Scientist: A helical glutamate, with a phenylalanine one turn away and a second glutamate beside it, marks this site on a recombinase from the Bacillus cereus group. The binder is a nanobody, numbered sequentially rather than by an antibody scheme.

The target is: MFVDKASGRHFDRPQFNLSTLSSKQLFLIEETYPKWKNREISGVKFMELLELKKNTFYKIIKEYEGTLN

The starting nanobody is: DVQLQESGGGSVQAGGSLTLSCTASGLTSPPHRMGWYRQAPGKERELIATITYYGTTTYKDSVQGRFIITRDNTGDNTKSTVTLQMNRLKPEDTAVYYCNTVDLRSRQRTWGQGTRVTVSS

The predicted pose of the binder on its target:
């Protein structure tokens, strides 16, 4: 989870998308996304596993969903 | 660049089985999701099975329970072989079958040239 609770903006990255995620984050998305869609895991827990803030998480998930068709 | 090589197509009587194989090489940015699509004459290409790097699978309802997708990855993550075991084949399974990869980082898709499967009644 990319957590910014103490400092606000000190760790802003210029570009954060699927191409910049770690391999661990990408593998986690692949294995956790179906659980989230089946309501087996909450969005908050999914964000925590990926170490992503809410807005970044939803941006990444939208990009990921574009790979599913 | 990713390269795909499919094999295993052919002709079989209804009720029979075939095994398709697809070797992907040049995989430089794991994970890559892999899958099988098929296209019957006059129809749109359809996704029938997918498999993630760690082996999580999905299946189209029409093949669920009859087809089994499996995957074997090399330890350096540069090659993967995906197998589609097709059982209890029906004439409606007649199609050209295409292997596909999706590079999750670039979102780029790579397609094989296809292998023909014909199921006679």
């Amino acid at each position: 989870m990319f957590v910014d609770k103490a400092s606000g903006r000190h760790f802003d990255r210029p570009q954060f998308n699927l191409s910049t995620l770690s391999s661990k984050q990408l593998f986690l998305i692949e294995e956790t996304y179906p659980k989230w869609k089946n309501r087996e895991i909450s969005g908050v827990k999914f964000m925590e596993l990926l170490e992503l803030k809410k807005n970044t998480f939803y941006k990444i998930i939208k990009e990921y969903e574009g790979t599913l068709n | 660049d990713v390269q795909l090589q499919e094999s295993g197509g052919g002709s079989v009587q209804a009720g029979g089985s075939l095994t398709l194989s697809c070797t992907a090489s040049g995989l430089t940015s794991p994970p890559h999701r892999m899958g099988w699509y098929r296209q019957a004459p006059g129809k749109e290409r359809e996704l029938i099975a997918t498999i993630t790097y760690y082996g999580t699978t999905t299946y189209k309802d029409s093949v669920q329970g009859r087809f089994i997708i499996t995957r074997d990855n090399t330890g350096d993550n540069t090659k993967s072989t995906v197998t589609l075991q097709m059982n209890r084949l029906k004439p409606e399974d007649t199609a050209v079958y295409y292997c596909n990869t999706v590079d999750l980082r670039s979102r780029q898709r790579t397609w094989g040239q296809g292998t023909r499967v014909t199921v006679s009644s």

Colleague: That glutamate is the target's Glu30. All structures and outcomes here come from computation, so they are plausible but unconfirmed by measurement.

Scientist: The first trial is P30L/R33I, in CDR1. What happens?

Colleague: The binder's Pro30 grazes target Ser23 and Phe27, while its Arg33 forms a salt bridge with target Glu30 and hydrogen bonds to Tyr64 and Thr67. The variant ranks lower than the start and is dropped. Leu30 rests on Ser23 and Ile33 on Thr67, but the arginine's polar bonds vanish, as do CDR2's hydrogen bonds to target Glu31. Those losses probably outweigh the contacts gained elsewhere.

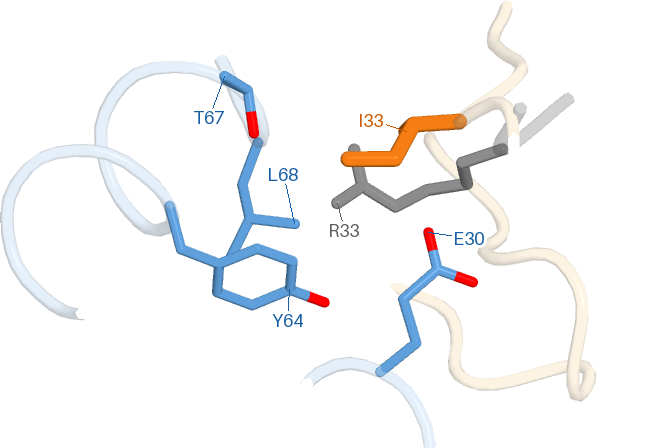
R33I is shown with Glu30, Tyr64, Thr67 and Leu68, with the old side chain gray, the new one orange and these target residues blue. Each close-up shows one of several predicted models, with close polar atoms joined by dashes; the text follows the consensus of the predictions, so the two can differ.

Scientist: What about Y54L, in CDR2?

Colleague: The binder's Tyr54 lies against target Phe27 and Glu31. Leucine comes out ahead in the prediction, giving a new running best. It touches the same residues, so the contacts don't explain the gain, though a smaller hydrophobic side chain may fit more easily.

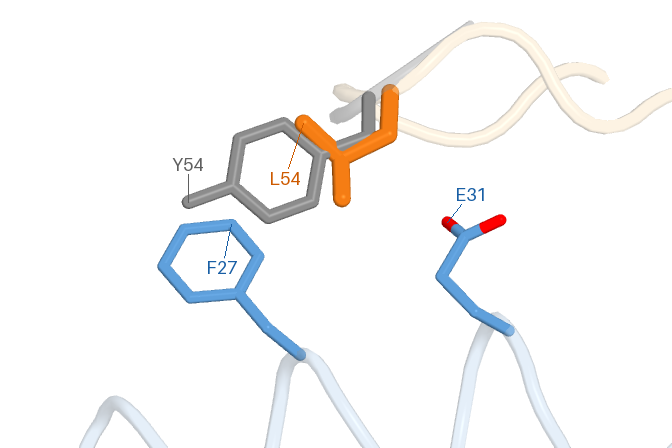
Y54L is shown beside target Phe27 and Glu31.

Scientist: And adding P31N/R107Q?

Colleague: In the running best, CDR1's Pro31 has no consistent contact, and CDR3's Arg107 leans on target Leu18 and Thr67. The pair is expected to make a stronger binder and is kept. Asn31 hydrogen bonds to target Ser23 and touches Leu26, while Gln107 retains the arginine's packing. The new bond may help, but neither substitution is tried alone.

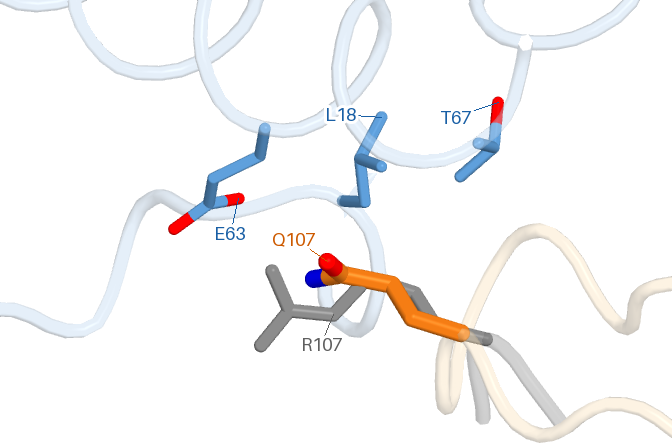
R107Q is shown with target Leu18, Glu63 and Thr67.

Scientist: How does R33H/L104F fare?

Colleague: The binder's Arg33 bonds to target Glu30, Tyr64 and Thr67, and CDR3's Leu104 sits against Glu30 and Thr67. This variant ranks far lower and is discarded. It has no reliable placement on the target, so new contacts can't be described. Histidine, short and mostly uncharged, probably cannot replace the salt bridge, and phenylalanine may add crowding.

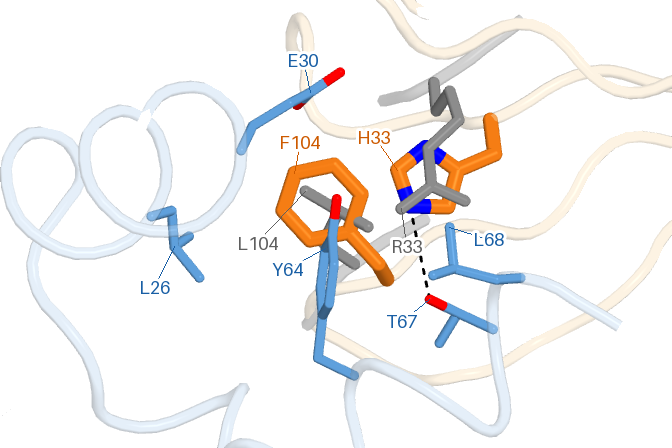
R33H/L104F is shown with target Leu26, Glu30, Tyr64 and Thr67.

Scientist: What does V102L do?

Colleague: Val102, in CDR3, touches target Thr67. The substitution ranks higher and joins the running best. Leucine still meets Thr67, while the binder's framework Leu47 gains contact with target Asn69 and its Arg109 loses a hydrogen bond to that residue's backbone. The longer side chain may settle this edge differently, but the contacts give no clear reason.

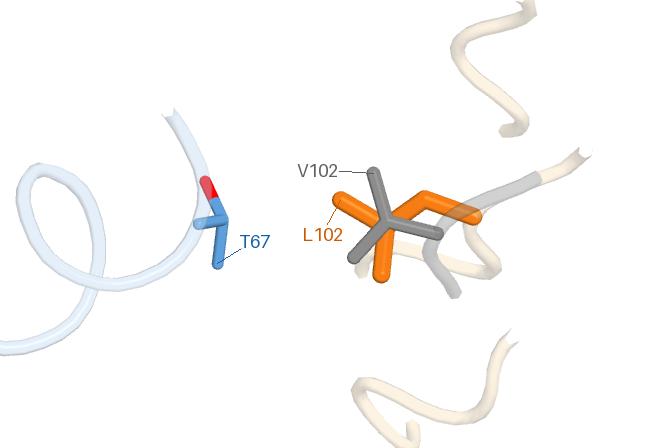
V102L is shown next to target Thr67.

Scientist: And T56L/L104I?

Colleague: CDR2's Thr56 hydrogen bonds to target Glu31, and the binder's Leu104 now touches just Glu30. The pair comes out behind in the prediction, so it isn't kept. Leu56 reaches target Pro34, and Ile104 meets target Leu18 and Glu30, but Glu31 loses its bonds from both binder position 56 and Thr52. Depriving a carboxylate of its partners is a likely cost.

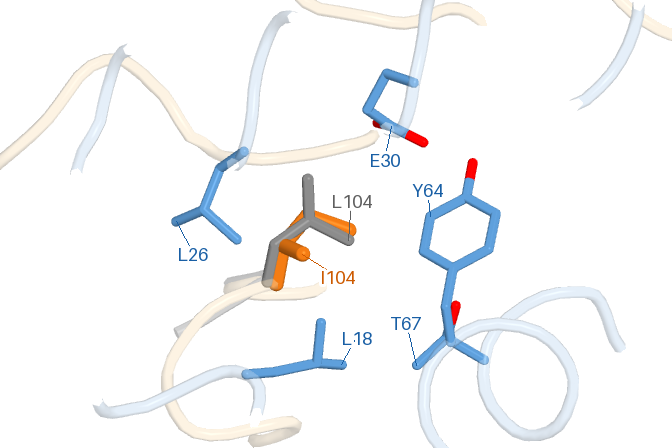
L104I is shown among target Leu18, Leu26, Glu30, Tyr64 and Thr67.

Scientist: What about L104I alone?

Colleague: Again the leucine starts against target Glu30. The variant ranks about level, and the running best stands. Isoleucine makes the same contact, which suggests that T56L causes the previous trial's setback.

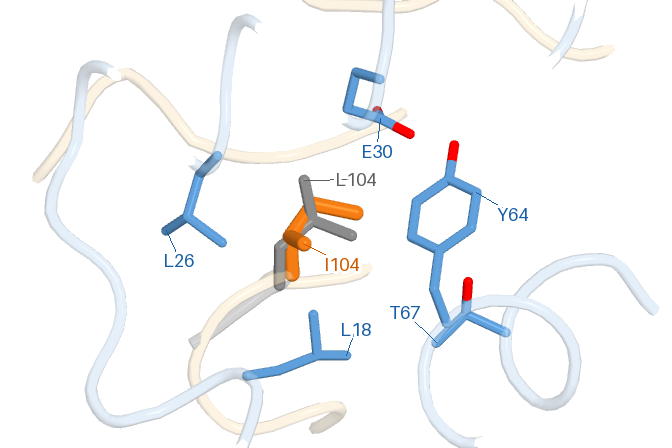
L104I is shown with target Glu30 and nearby Leu18, Leu26, Tyr64 and Thr67.

Scientist: How about Y53F/R105K?

Colleague: CDR2's Tyr53 rests on target Phe27. CDR3's Arg105 hydrogen bonds to the target backbone at Ser19 and Leu21 and lies along Ser19 and Leu26. The prediction is essentially unchanged, and neither substitution is adopted. Phe53 still meets Phe27, and Lys105 keeps the packing and the Leu21 bond, though not those to Ser19. An aromatic ring and a long, positive side chain seem to preserve enough.

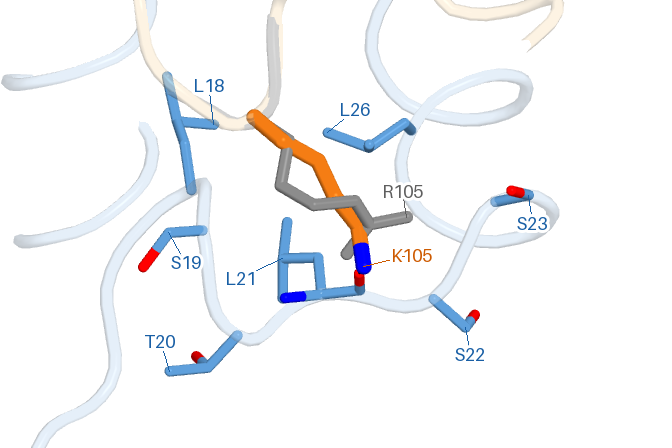
R105K is shown with target Leu18 through Ser23, and Leu26.

Scientist: What comes of R33E/R105T?

Colleague: These binder arginines hold separate patches of the target, Arg33 at Glu30, Tyr64 and Thr67, and Arg105 at Ser19, Leu21 and Leu26. The variant is expected to be a much weaker binder and is set aside. No dependable bound arrangement emerges. Glutamate would probably repel Glu30, and threonine may be too short to reach the target backbone, but their effects can't be separated.

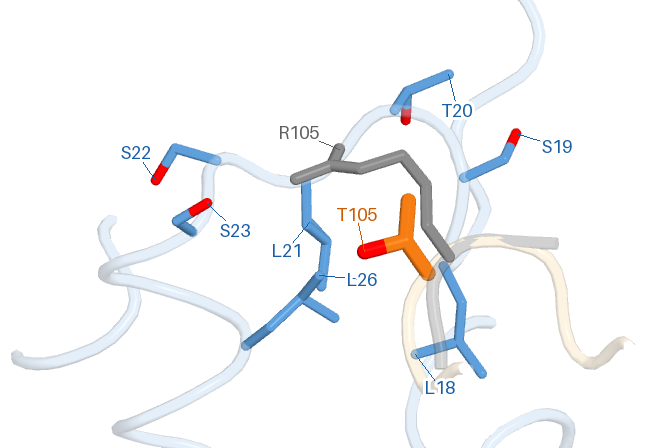
R105T is shown on the earlier design's pose, with target Leu18 through Ser23, and Leu26.

Scientist: And T56S?

Colleague: The binder's Thr56 offers a hydrogen bond to target Glu31. Serine comes out about even, so threonine stays. The bond survives, although binder Leu47 slips off target Asn69. The hydroxyl appears to matter more than the methyl group.

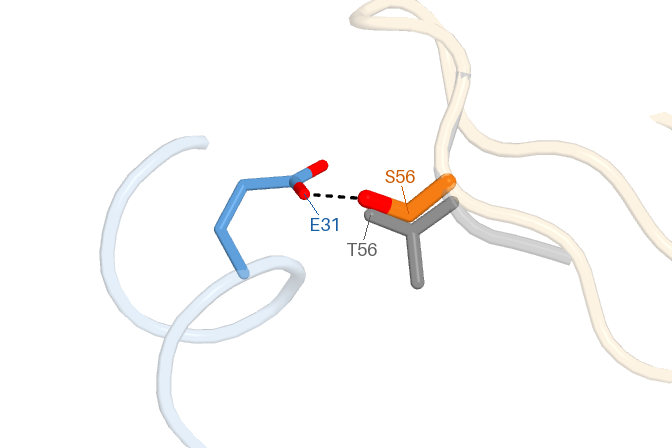
T56S is shown beside target Glu31.

Scientist: What happens with N31F/L54A?

Colleague: The binder's Asn31 hydrogen bonds to target Ser23, at side chain and backbone, and touches Leu26. Its Leu54 covers target Phe27 and Glu31. The pair ranks lower and is dropped. Phe31 lies against Ser23, Leu26 and Phe27 without hydrogen bonding, Ala54 reaches only Glu31, and binder Tyr53 loses Phe27. Either the missing bonds or the thinner CDR2 packing could be responsible.

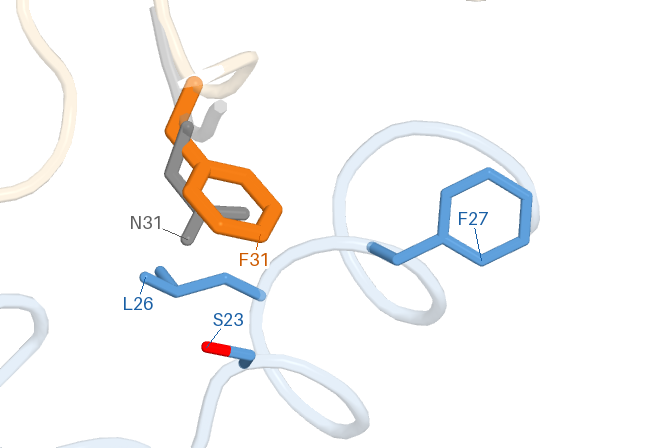
N31F is shown with target Ser23, Leu26 and Phe27.

Scientist: How does R33F/L104R do?

Colleague: Both old binder residues meet target Glu30, Leu104 by packing and Arg33 by its salt bridge, alongside its bonds to Tyr64 and Thr67. The variant comes out far behind in the prediction and isn't carried forward. Its position on the target is uncertain. Phenylalanine can't make those polar bonds, and an arginine at binder position 104 apparently doesn't compensate.

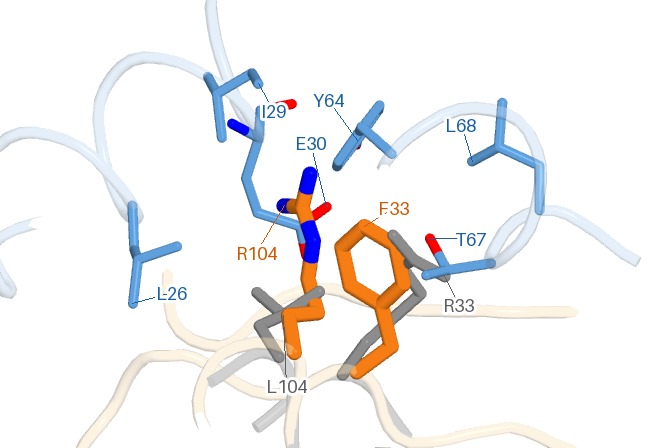
R33F/L104R is laid onto the earlier design's pose, with target Leu26, Ile29, Glu30, Tyr64 and Thr67.

Scientist: And H32N/L104I?

Colleague: CDR1's His32 has no lasting contact with the target, and binder Leu104 sits on target Glu30. This pair ranks higher and becomes the running best. Asn32 only brushes Glu30, Ile104 keeps the leucine's contact, and binder Arg33 loses its packing on target Thr67 while retaining its bonds. Since L104I alone is neutral, H32N probably helps, by itself or together with isoleucine. The contacts don't show how.

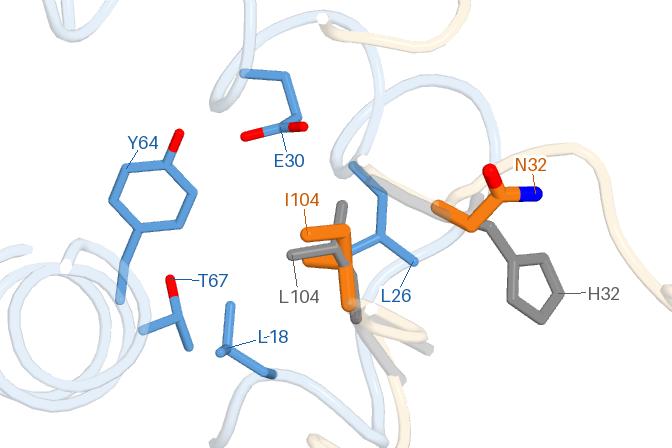
H32N/L104I is shown with target Leu18, Leu26, Glu30, Tyr64 and Thr67.

Scientist: What about R33G/I104F?

Colleague: The binder's Arg33 still links target Glu30, Tyr64 and Thr67, with its Ile104 against Glu30. A much weaker binder is expected, so the running best is unchanged. The variant can't be placed with any certainty. Glycine has no side chain to supply the arginine's bonds, a likely cause, though the phenylalanine may contribute.

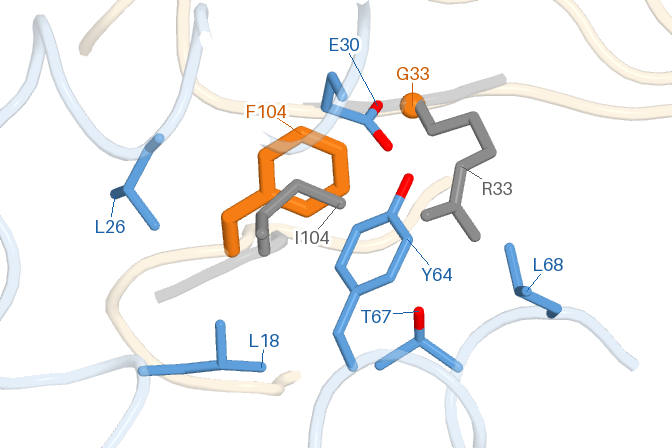
R33G/I104F is laid onto the earlier design's pose, with target Leu18, Leu26, Glu30, Tyr64 and Thr67.

Scientist: How does T52H/Q107I turn out?

Colleague: CDR2's Thr52 touches target Glu30 and hydrogen bonds to Glu31. The binder's Gln107 lies against target Leu18, Glu63 and Thr67, and by now hydrogen bonds to Glu63. The pair ranks far lower and is discarded. His52 and Ile107 keep the packing but lose those bonds. Among other shifts, binder Arg33 loses its bond to target Tyr64, and binder Asn31 its bond to the Ser23 backbone. Packing seems a poor replacement for polar partners at these glutamates, though neither substitution can be singled out.

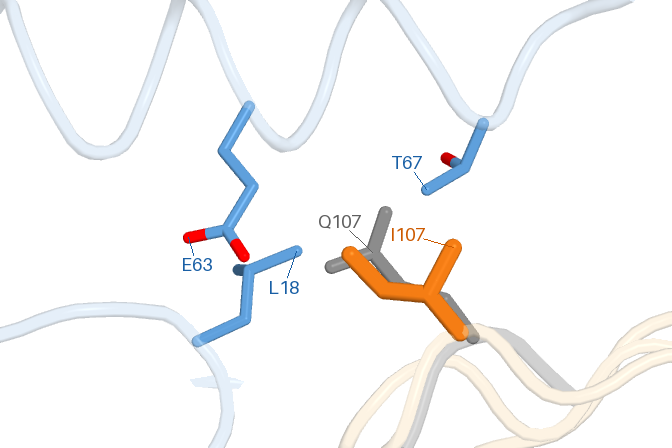
Q107I is shown with target Leu18, Glu63 and Thr67.

Scientist: And T56N/L102Y?

Colleague: The binder's Thr56 bonds to target Glu31, and its Leu102 rests on target Thr67. This variant comes out far behind in the prediction and isn't kept. Asn56 bonds to the target's Glu30 backbone instead, and binder Thr52 also lets go of Glu31. Tyr102 stays on Thr67, but binder Gln107 loses its packing there and on target Leu18. The abandoned glutamate, crowding by tyrosine, or both may explain it.

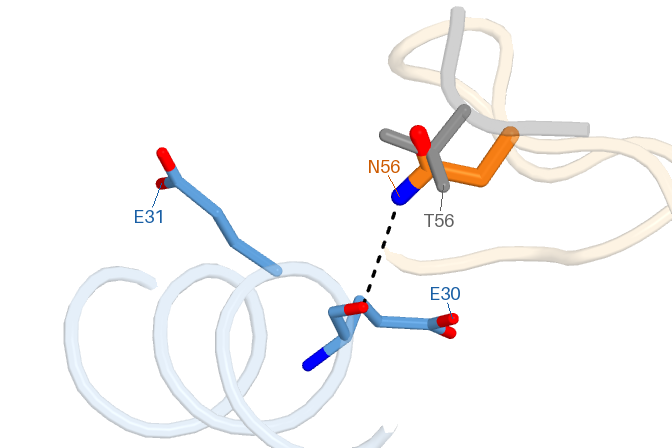
T56N is shown beside target Glu30 and Glu31.

Scientist: Which design is best overall?

Colleague: The one carrying P31N/H32N/Y54L/V102L/L104I/R107Q. It ranks far higher than the start, with a confidently predicted interface.

Its sequence is: DVQLQESGGGSVQAGGSLTLSCTASGLTSPNNRMGWYRQAPGKERELIATITYLGTTTYKDSVQGRFIITRDNTGDNTKSTVTLQMNRLKPEDTAVYYCNTLDIRSQQRTWGQGTRVTVSS

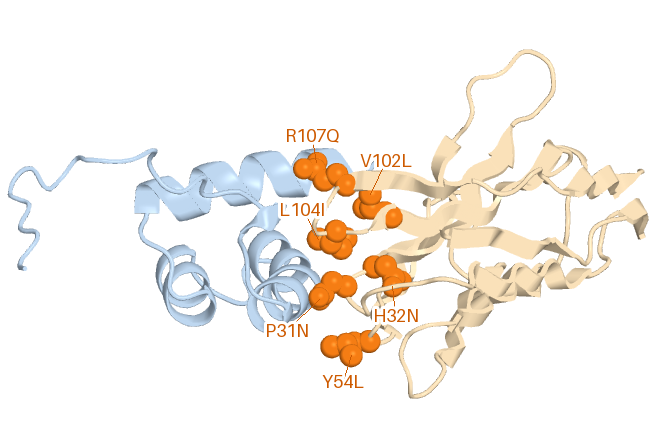
The whole final complex is shown with the target pale blue, the binder pale orange and the side chains that differ from the start as orange spheres.

Scientist: So what does this target want from a binder?

Colleague: The predictions favor arginine at binder position 33, joining target Glu30 to Tyr64 and Thr67. Every variant lacking it falls behind, although each carries a second substitution. They also favor small hydroxyl side chains facing target Glu31, with threonine at binder position 52 and threonine or serine at 56.

Around that polar center, target Phe27 suits an aromatic ring at binder position 53 and leucine at 54. Leucine at binder position 102 covers target Thr67, and leucine or isoleucine at 104 lies against Glu30. The binder's Asn31 and Gln107 supply hydrogen bonds to target Ser23 and Glu63, and a long, positive side chain at binder position 105 reaches the target backbone at Leu21. Asparagine at binder position 32 appears helpful for unclear reasons.

Judging mostly from paired substitutions, the predictions argue against replacing the binder's Arg33, trading hydrogen bonds for hydrophobic packing, trimming its position 54 to alanine, or putting bulky rings at its positions 52, 102 and 104.